# A nanobody against a Flavobacteriaceae lipocalin-like protein

The surface this nanobody covers is a stretch of β-strands and adjoining loops, with a mixture of hydrophobic, polar and charged side chains. It belongs to a lipocalin-like domain-containing protein from Flavobacteriaceae. All structures and binding outcomes here are computed, and none has been measured.

Target sequence: MKKLLLLLTISLTMSCNDSKYAEAIVGEWECVSWIDTASSKEKCNNNAYFSFKKDMTYTSKVGAQETNGIYKIVDGVLYSTPKDKLEIAVEINTLNADTLSFTMSRSGNEEILTLIKKK

Starting nanobody (VHH): EVQLVESGGGLVQAGGSLRLSCAASGSVSDIVIMGWYRQAPGKQRVVVASITSSGNTFYSNSVKGRFTISRDNAKNTVYLQMNSLKPEDTAVYYCWLIDRKRTKYWGQGTQVTVSS

Folding the sequences together gives this model.
Amino acid sequence: MKKLLLLLTISLTMSCNDSKYAEAIVGEWECVSWIDTASSKEKCNNNAYFSFKKDMTYTSKVGAQETNGIYKIVDGVLYSTPKDKLEIAVEINTLNADTLSFTMSRSGNEEILTLIKKK
Amino acid sequence: EVQLVESGGGLVQAGGSLRLSCAASGSVSDIVIMGWYRQAPGKQRVVVASITSSGNTFYSNSVKGRFTISRDNAKNTVYLQMNSLKPEDTAVYYCWLIDRKRTKYWGQGTQVTVSS
Repeated sequence: MKKLLLLLTISLTMSCNDSKYAEAIVGEWECVSWIDTASSKEKCNNNAYFSFKKDMTYTSKVGAQETNGIYKIVDGVLYSTPKDKLEIAVEINTLNADTLSFTMSRSGNEEILTLIKKK
Repeated sequence: EVQLVESGGGLVQAGGSLRLSCAASGSVSDIVIMGWYRQAPGKQRVVVASITSSGNTFYSNSVKGRFTISRDNAKNTVYLQMNSLKPEDTAVYYCWLIDRKRTKYWGQGTQVTVSS
């Protein structure tokens, strides 16, 4: 009785935004802008592609570099764990049916990536 | 088939302000992102600011806090309000957009000159 009630309360406290984000991110995404805020360089020359699956796995291709791993979304943060590497957290700026934008920090430098969903 | 029409450039003294505008005309079906690049004499063209169709903004560190980008989706127009201008802001400013088909369009550029 107490364990069942605890499970129900945990389920009721889950964020609606996390569920919407988890549904919306599933699919294939192509880069349209990737800007380094310090250098002001554009790095997105159709060389970045991301695929997020319902089973919480992802793949990405950036130039010739292919990566795969697992992901989760918690409180508007995308957590990705590349195979055999440490977890990376990125802040989601926008995630809807056709646009994904997030901010990454690399060596103390912010980068902003904007992607559109491939149909 | 898409044309970008820029306006608002010119000569201004340091500390002054300018407002750039750029209107997209022609067969632009879905704009994903619009923005501004600049190219200073002897340097490469770099991003200044951009804005997505959903209103998310980006600013390079050199202009953050001084420049404001905005857009009017109904008019397919992007604006750059440039305040507290410095001689280092002297450049040709290029309007730019990417549509849903990932096609990139550029304006012809407008000169901004900031004198000391």

Residues are numbered sequentially along each chain, not by an antibody scheme. Each trial mutates the binder and is compared with the best design so far. Its mutations carry forward only if the prediction improves.

## CDR2 and CDR3 on the target's strands

Q: Trial 1 applies Tyr59Thr/Arg102Lys to the starting design. Tyr59 in CDR2 grazes target Thr37. Arg102 in CDR3 lies against target Glu30, Val32 and Ile116, forming a salt bridge with the glutamate. What happens?

A: The pair is predicted to strengthen binding and is kept. Lys102 preserves the salt bridge and both hydrophobic contacts, while Thr59 has no steady partner. The binder shifts, bringing its Trp96 onto target Ile35 but losing backbone-to-backbone hydrogen bonds to target Thr37 and Ser40. These contacts do not clearly explain the gain.

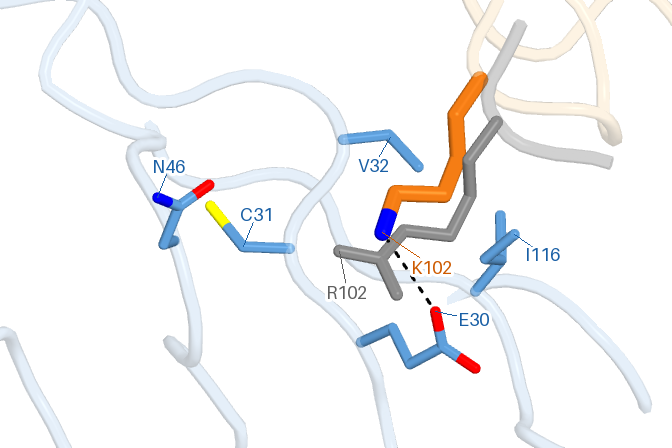
Arg102Lys, with the old side chain gray, the new one orange, and target residues including Glu30, Val32 and Ile116 blue. In every panel, a dashed line is a polar contact in that particular model; the discussion ignores those that don't recur across predictions.

Q: Binder Thr52 and Ser54 each hydrogen-bond to target Thr94. How does trial 2, Thr52Tyr/Ser54Ala, fare?

A: It gives a poorer predicted binder. In a shifted pose, Tyr52 rests on target Thr114 and Ala54 on target Thr94. Both hydrogen bonds are gone, and the new packing probably cannot repay their loss.

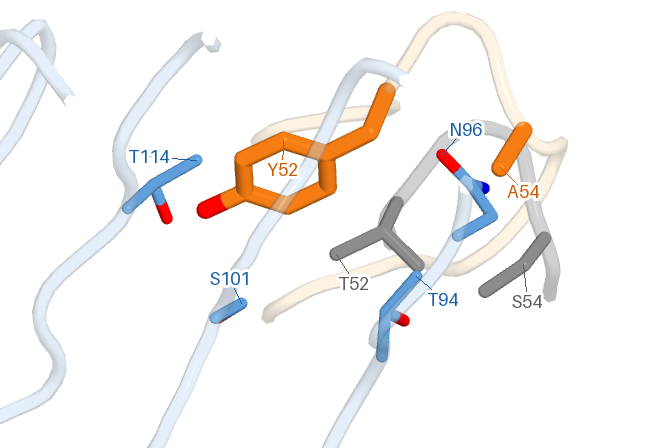
Thr52Tyr/Ser54Ala near target Thr94 and Thr114.

Q: Trial 3 is Ile33Val/Thr52His. Ile33 in CDR1 only brushes target Thr114, and Thr52 hydrogen-bonds to target Thr94. What is the effect?

A: The mutations are predicted to be strongly deleterious. The binder cannot be placed reliably on the target, so there are no new contacts to interpret. As in trial 2, a ring may be too bulky at position 52.

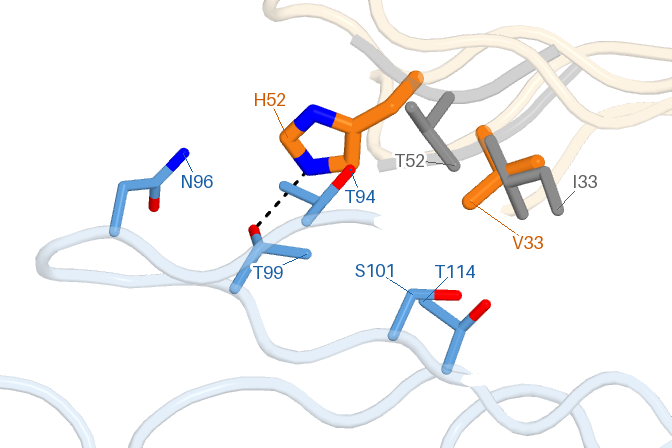
Ile33Val/Thr52His with target Thr94, Thr99 and Thr114.

Q: Binder Ile98 sits against target Val32. Binder Arg100 forms a salt bridge with target Asp98, hydrogen-bonds to its backbone and to target Thr99, and touches target Ile116. What does trial 4, Ile98Ser/Arg100Tyr, do?

A: It is predicted to weaken binding greatly. Ser98 scarcely reaches target Val32, and Tyr100 lies against target Asp98 and Ile116 without any of arginine's polar bonds. Losing hydrophobic cover and a charge pair together is the likely cost.

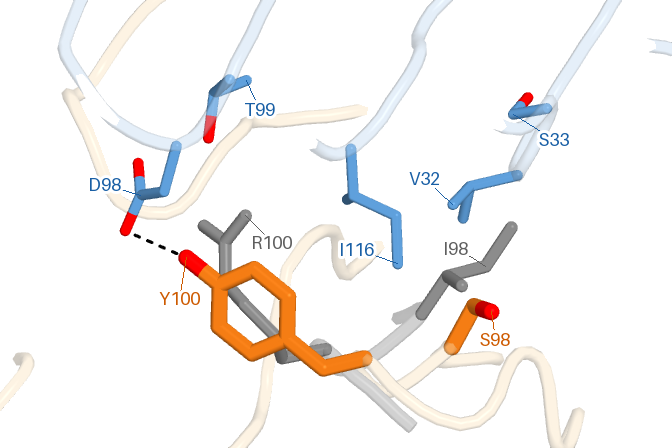
Ile98Ser/Arg100Tyr beside target Val32, Asp98 and Ile116.

Q: Trial 5 makes Phe58Met/Ile98Leu. Phe58 contacts target Thr37 and Ile112, and Ile98 contacts target Val32. How does the design respond?

A: It is expected to be a weaker binder. Both new residues keep the old partners, and Met58 adds target Ile35. However, binder Trp96 leaves that isoleucine, and binder Arg100 loses its salt bridge. The altered shapes may disturb nearby contacts even though the chemistry stays hydrophobic.

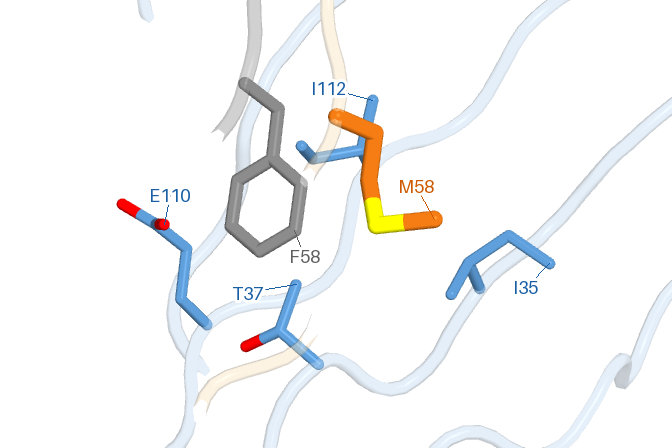
Phe58Met among target Ile35, Thr37 and Ile112.

Q: Trial 6 combines Phe58His/Arg100Leu/Lys102Arg. Phe58 touches target Thr37 and Ile112, while Arg100 and Lys102 pair with target Asp98 and Glu30, respectively. What follows?

A: A much poorer predicted binder results. His58 and Arg102 retain their predecessors' contacts. Leu100 still touches target Asp98 and Ile116 but loses the salt bridge and hydrogen bonds. That loss is a plausible cause, although a more polar ring beside target Ile112 could contribute.

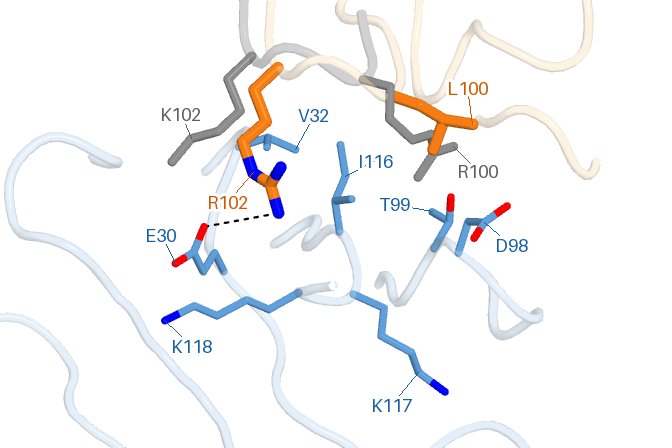
Arg100Leu/Lys102Arg with target Glu30, Asp98 and Ile116.

Q: Binder Asn56 rests against target Asn93, and binder Arg100 bonds to target Asp98 and Thr99. What comes of trial 7, Asn56Thr/Arg100Lys?

A: The pair is predicted to weaken binding. The pose moves, and Thr56 adds a hydrogen bond to target Thr94. Lys100 keeps the salt bridge but loses arginine's hydrogen bonds and its contact with target Ile116. This suggests that charge alone does not replace the broad guanidinium group.

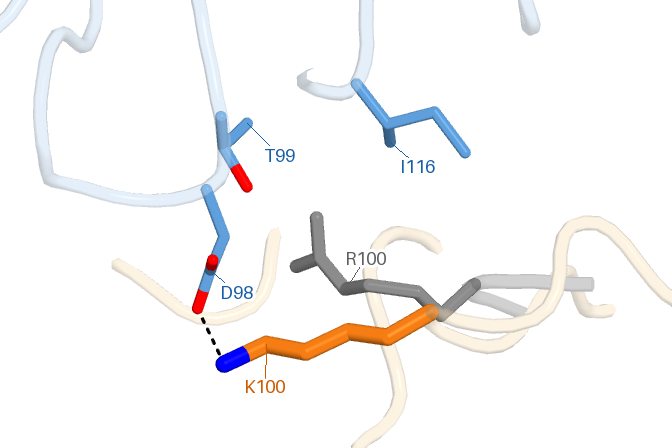
Arg100Lys near target Asp98, Thr99 and Ile116.

## Around target Val32, Ile35 and Ile116

Q: Trial 8 introduces Ser54Asp/Phe58Ile/Thr59Tyr. Ser54 hydrogen-bonds to target Thr94, Phe58 lies on target Thr37 and Ile112, and Thr59 has no lasting contact. What is the outcome?

A: The set is predicted to be beneficial and joins Lys102 in the best design so far. Asp54 bonds to and presses against target Thr94, Ile58 contacts target Ile35 and Ile112, and the restored Tyr59 grazes target Thr37. The binder shifts, and its framework Val47 and Asn61 regain backbone pairing with target Ser40 and Thr37. Better seating may explain the gain, but no single mutation can be credited.

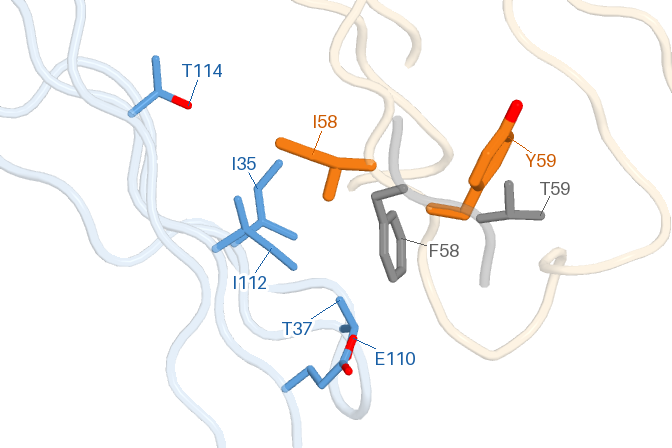
Phe58Ile/Thr59Tyr beside target Ile35, Thr37 and Ile112.

Q: Binder Val32 contacts target Ile116, binder Ile33 skims target Ser33 and Thr114, and binder Ile98 covers the target's own Val32. How does trial 9, Val32Ile/Ile33Ser/Ile98Asn, turn out?

A: This design is expected to be a far weaker binder. Ile32 still meets target Ile116, Ser33 has no stable partner, and Asn98 trades packing for a hydrogen bond to the backbone of target Val32. Binder Lys102 also leaves target Ile116. Two polar replacements probably suit this hydrophobic patch poorly.

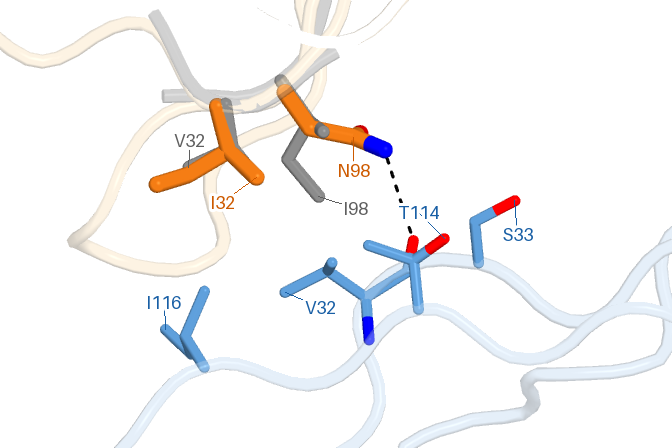
Val32Ile/Ile98Asn with target Val32, Ser33 and Ile116.

Q: Trial 10 is Ile98Arg/Arg100Lys. Ile98 touches target Val32, while Arg100 bonds to target Asp98 and Thr99. What changes?

A: Binding is predicted to weaken. Arg98 lies along target Val32 and hydrogen-bonds to its backbone, but Lys100 retains only the salt bridge. The long stem of Arg98 may partly stand in for isoleucine, without making up for the bonds lost at position 100.

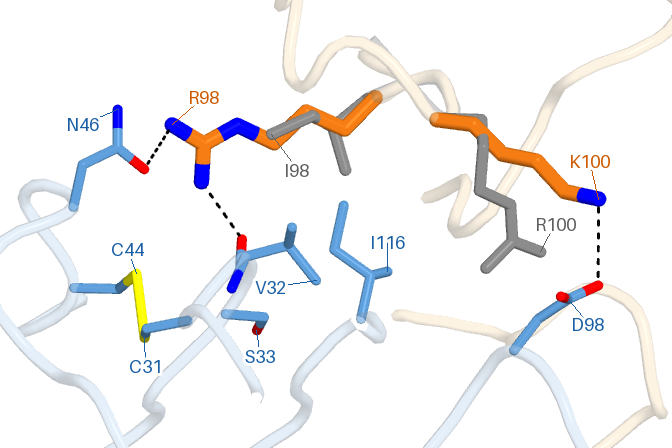
Ile98Arg/Arg100Lys near target Val32 and Asp98.

Q: Binder Val32 rests on target Ile116, and binder Ser50 just reaches target Ile35. What does trial 11, Val32Ala/Ser50Leu, bring?

A: It is predicted to be highly deleterious. Ala32 makes only glancing contacts, while Leu50 settles on target Ile35. The pose shifts, binder Ile58 loses that same partner, and binder Arg100 loses its hydrogen bonds. Too little bulk at one site and too much at the other may unseat the binder.

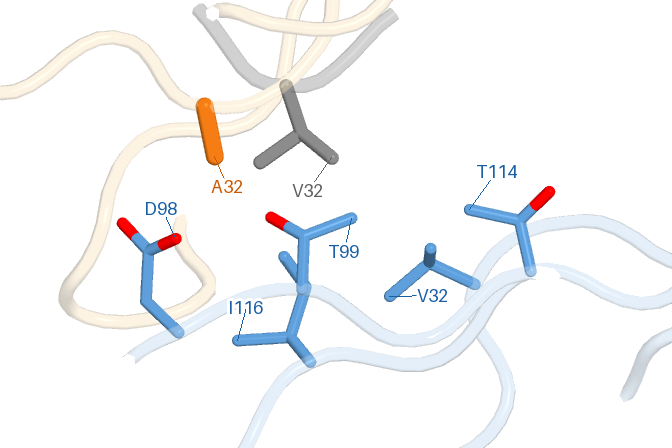
Val32Ala facing target Asp98, Thr99 and Ile116.

## The polar stretch from target Asn93 to Thr99

Q: Trial 12 makes Asp54Glu/Asn56Val. Asp54 hydrogen-bonds to target Thr94, and Asn56 lightly touches target Asn93, Thr94 and Ser101. How does it fare?

A: The result is a better predicted binder, and both mutations carry forward. Glu54 lies against target Thr94 and Thr99 and hydrogen-bonds to target Asn96 and Thr99. Val56 sits on target Asn93. The extra methylene probably brings the carboxylate within reach of new donors, while valine may add firmer packing.

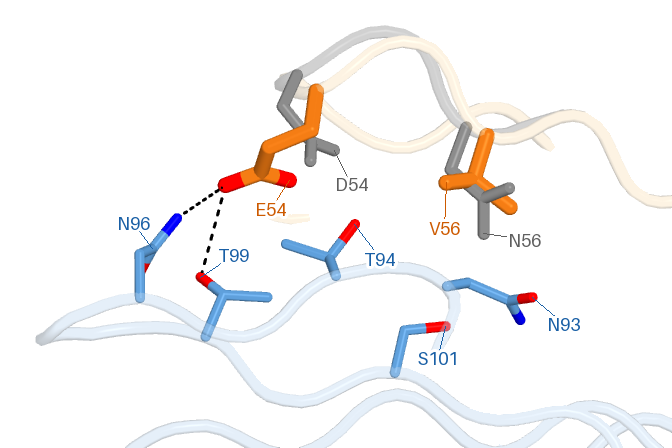
Asp54Glu/Asn56Val with target Asn93, Thr94, Asn96 and Thr99.

Q: Binder Val56 now contacts target Asn93, and binder Arg100 holds just its salt bridge to target Asp98. What about trial 13, Val56Gln/Arg100Lys?

A: A weaker binder is expected. Gln56 adds a hydrogen bond to target Ser101 and Lys100 keeps the bridge, but binder Glu54 loses its hold on target Thr99. That indirect loss may outweigh the new bond.

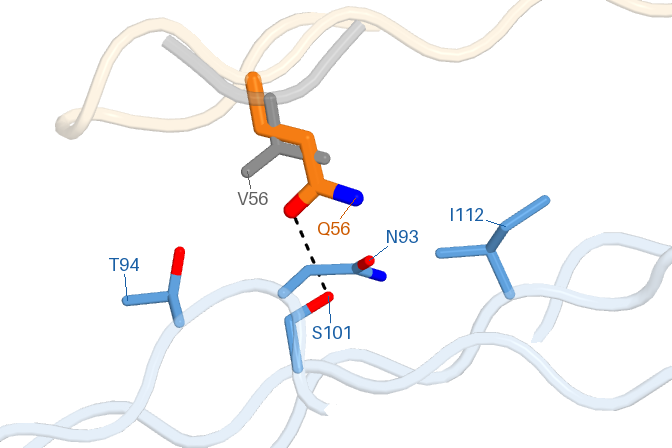
Val56Gln beside target Asn93 and Ser101.

## The hydrophobic patches and their acidic rim

Q: Trial 14 combines Ile33Tyr/Ile98Thr/Lys102Arg. Ile33 brushes target Ser33 and Thr114, and Ile98 contacts target Val32. Lys102 pairs with target Glu30 while lying across target Val32 and Ile116. What results?

A: The combination is predicted to weaken binding sharply. No dependable pose emerges, so contacts cannot supply a reason. Crowding at position 33 and reduced hydrophobicity at 98 are both possible.

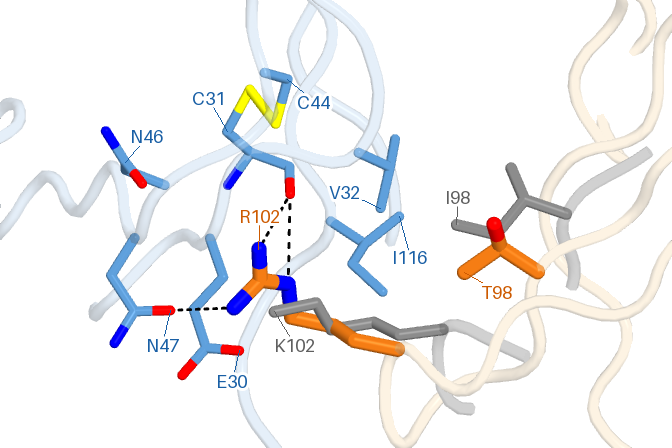
Ile98Thr/Lys102Arg near target Glu30, Val32 and Ile116.

Q: Trial 15 is Val32Ser/Ile33Leu/Ile58Leu. Binder Val32 meets target Ile116, Ile33 skims target Ser33 and Thr114, and Ile58 spans target Ile35 and Ile112. What is the effect?

A: This is a far poorer predicted binder, again with an uncertain placement. Every trial that has altered binder Val32 or Ile33 has fared much worse, so these CDR1 residues may help shape the binding surface. Accompanying mutations leave that unproven.

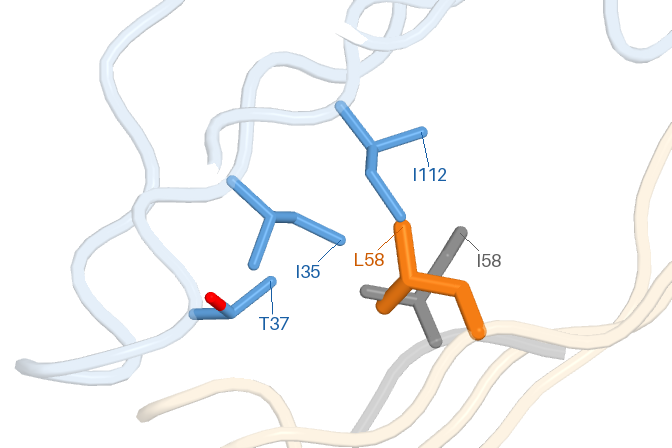
Ile58Leu among target Ile35, Thr37 and Ile112.

Q: Binder Val56 touches target Asn93, and binder Ile58 touches target Ile35 and Ile112. How does trial 16, Val56Glu/Ile58Leu, compare?

A: It is predicted to be deleterious. Both new side chains keep the same partners, and only the contact between binder Ser60 and target Ser40 disappears. The contacts explain little here, though added charge or altered branching may matter.

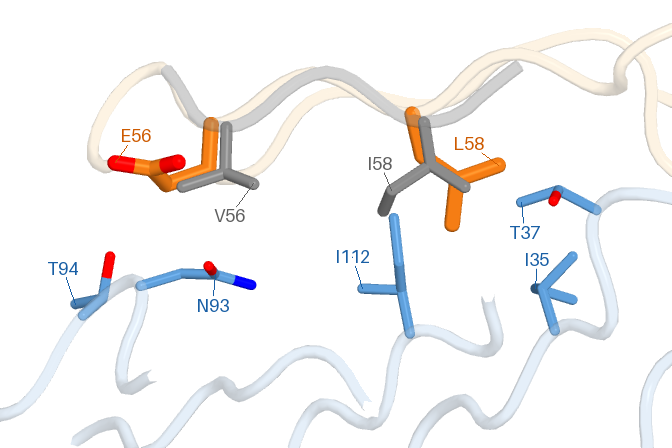
Val56Glu/Ile58Leu with target Ile35, Asn93 and Ile112.

Q: Trial 17 introduces Glu54Gln/Tyr59Asn/Lys102His. Glu54 hydrogen-bonds to target Asn96 and Thr99, Tyr59 grazes target Thr37, and Lys102 forms a salt bridge with target Glu30. What happens?

A: The design is expected to be a much weaker binder. Gln54 touches only target Thr94, and Asn59 remains peripheral. His102, probably mostly uncharged, offers target Glu30 a hydrogen bond in place of the salt bridge. Eroding two polar anchors at once likely accounts for the drop.

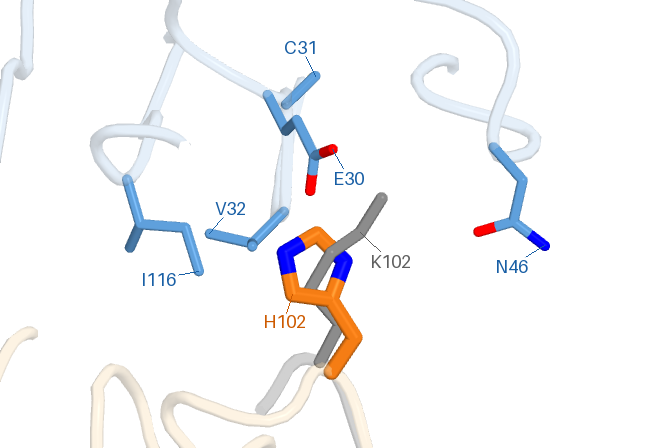
Lys102His beside target Glu30, Val32 and Ile116.

Q: Binder Glu54 bonds to target Asn96 and Thr99, and binder Arg100 pairs with target Asp98. What does trial 18, Glu54Ser/Arg100Tyr, do?

A: It is predicted to weaken binding. The short Ser54 bonds only to target Thr94. Tyr100 lies on target Asp98 and Ile116 and hydrogen-bonds to target Thr99. These contacts apparently fall short of replacing the salt bridge and glutamate's longer reach.

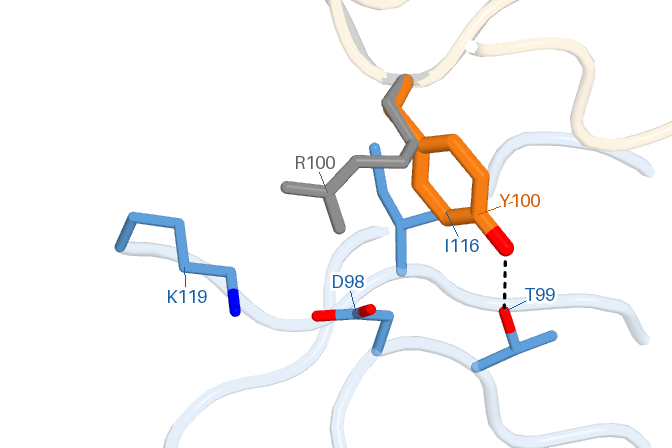
Arg100Tyr near target Asp98, Thr99 and Ile116.

## The whole interface

The best design overall comes from trial 12 and carries Ser54Glu/Asn56Val/Phe58Ile/Arg102Lys relative to the start. It is a far better predicted binder than the starting nanobody, and its interface is modelled with confidence.

Final sequence: EVQLVESGGGLVQAGGSLRLSCAASGSVSDIVIMGWYRQAPGKQRVVVASITSEGVTIYSNSVKGRFTISRDNAKNTVYLQMNSLKPEDTAVYYCWLIDRKKTKYWGQGTQVTVSS

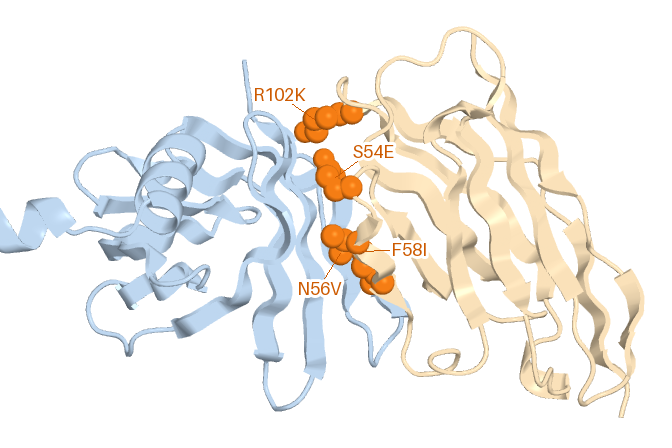
The final complex, with the target pale blue, the binder pale orange and side chains that differ from the start as orange spheres.

Every trial changes several residues, so preferences at single positions are inferences. In CDR3, the predictions favor two positive charges: Arg100 opposite target Asp98 and Lys102 opposite target Glu30. They also favor branched hydrophobic side chains over the strands, with binder Val32 on target Ile116, Ile98 on target Val32, and Ile58 on target Ile35 and Ile112.

Along the polar stretch, the favored binder residues are a long acidic Glu54, reaching target Asn96 and Thr99, and a compact Val56 against target Asn93. Framework Val47 and Asn61 complete the interface through backbone hydrogen bonds to target Ser40 and Thr37.

In the binder, the predictions argue against uncharged residues at 100 or 102, lysine at 100, small polar residues at 98, and added bulk at 50 or 52. They also favor leaving Val32 and Ile33 alone and keeping isoleucine at 58 and 98, where even leucine appears only in poorer predicted binders.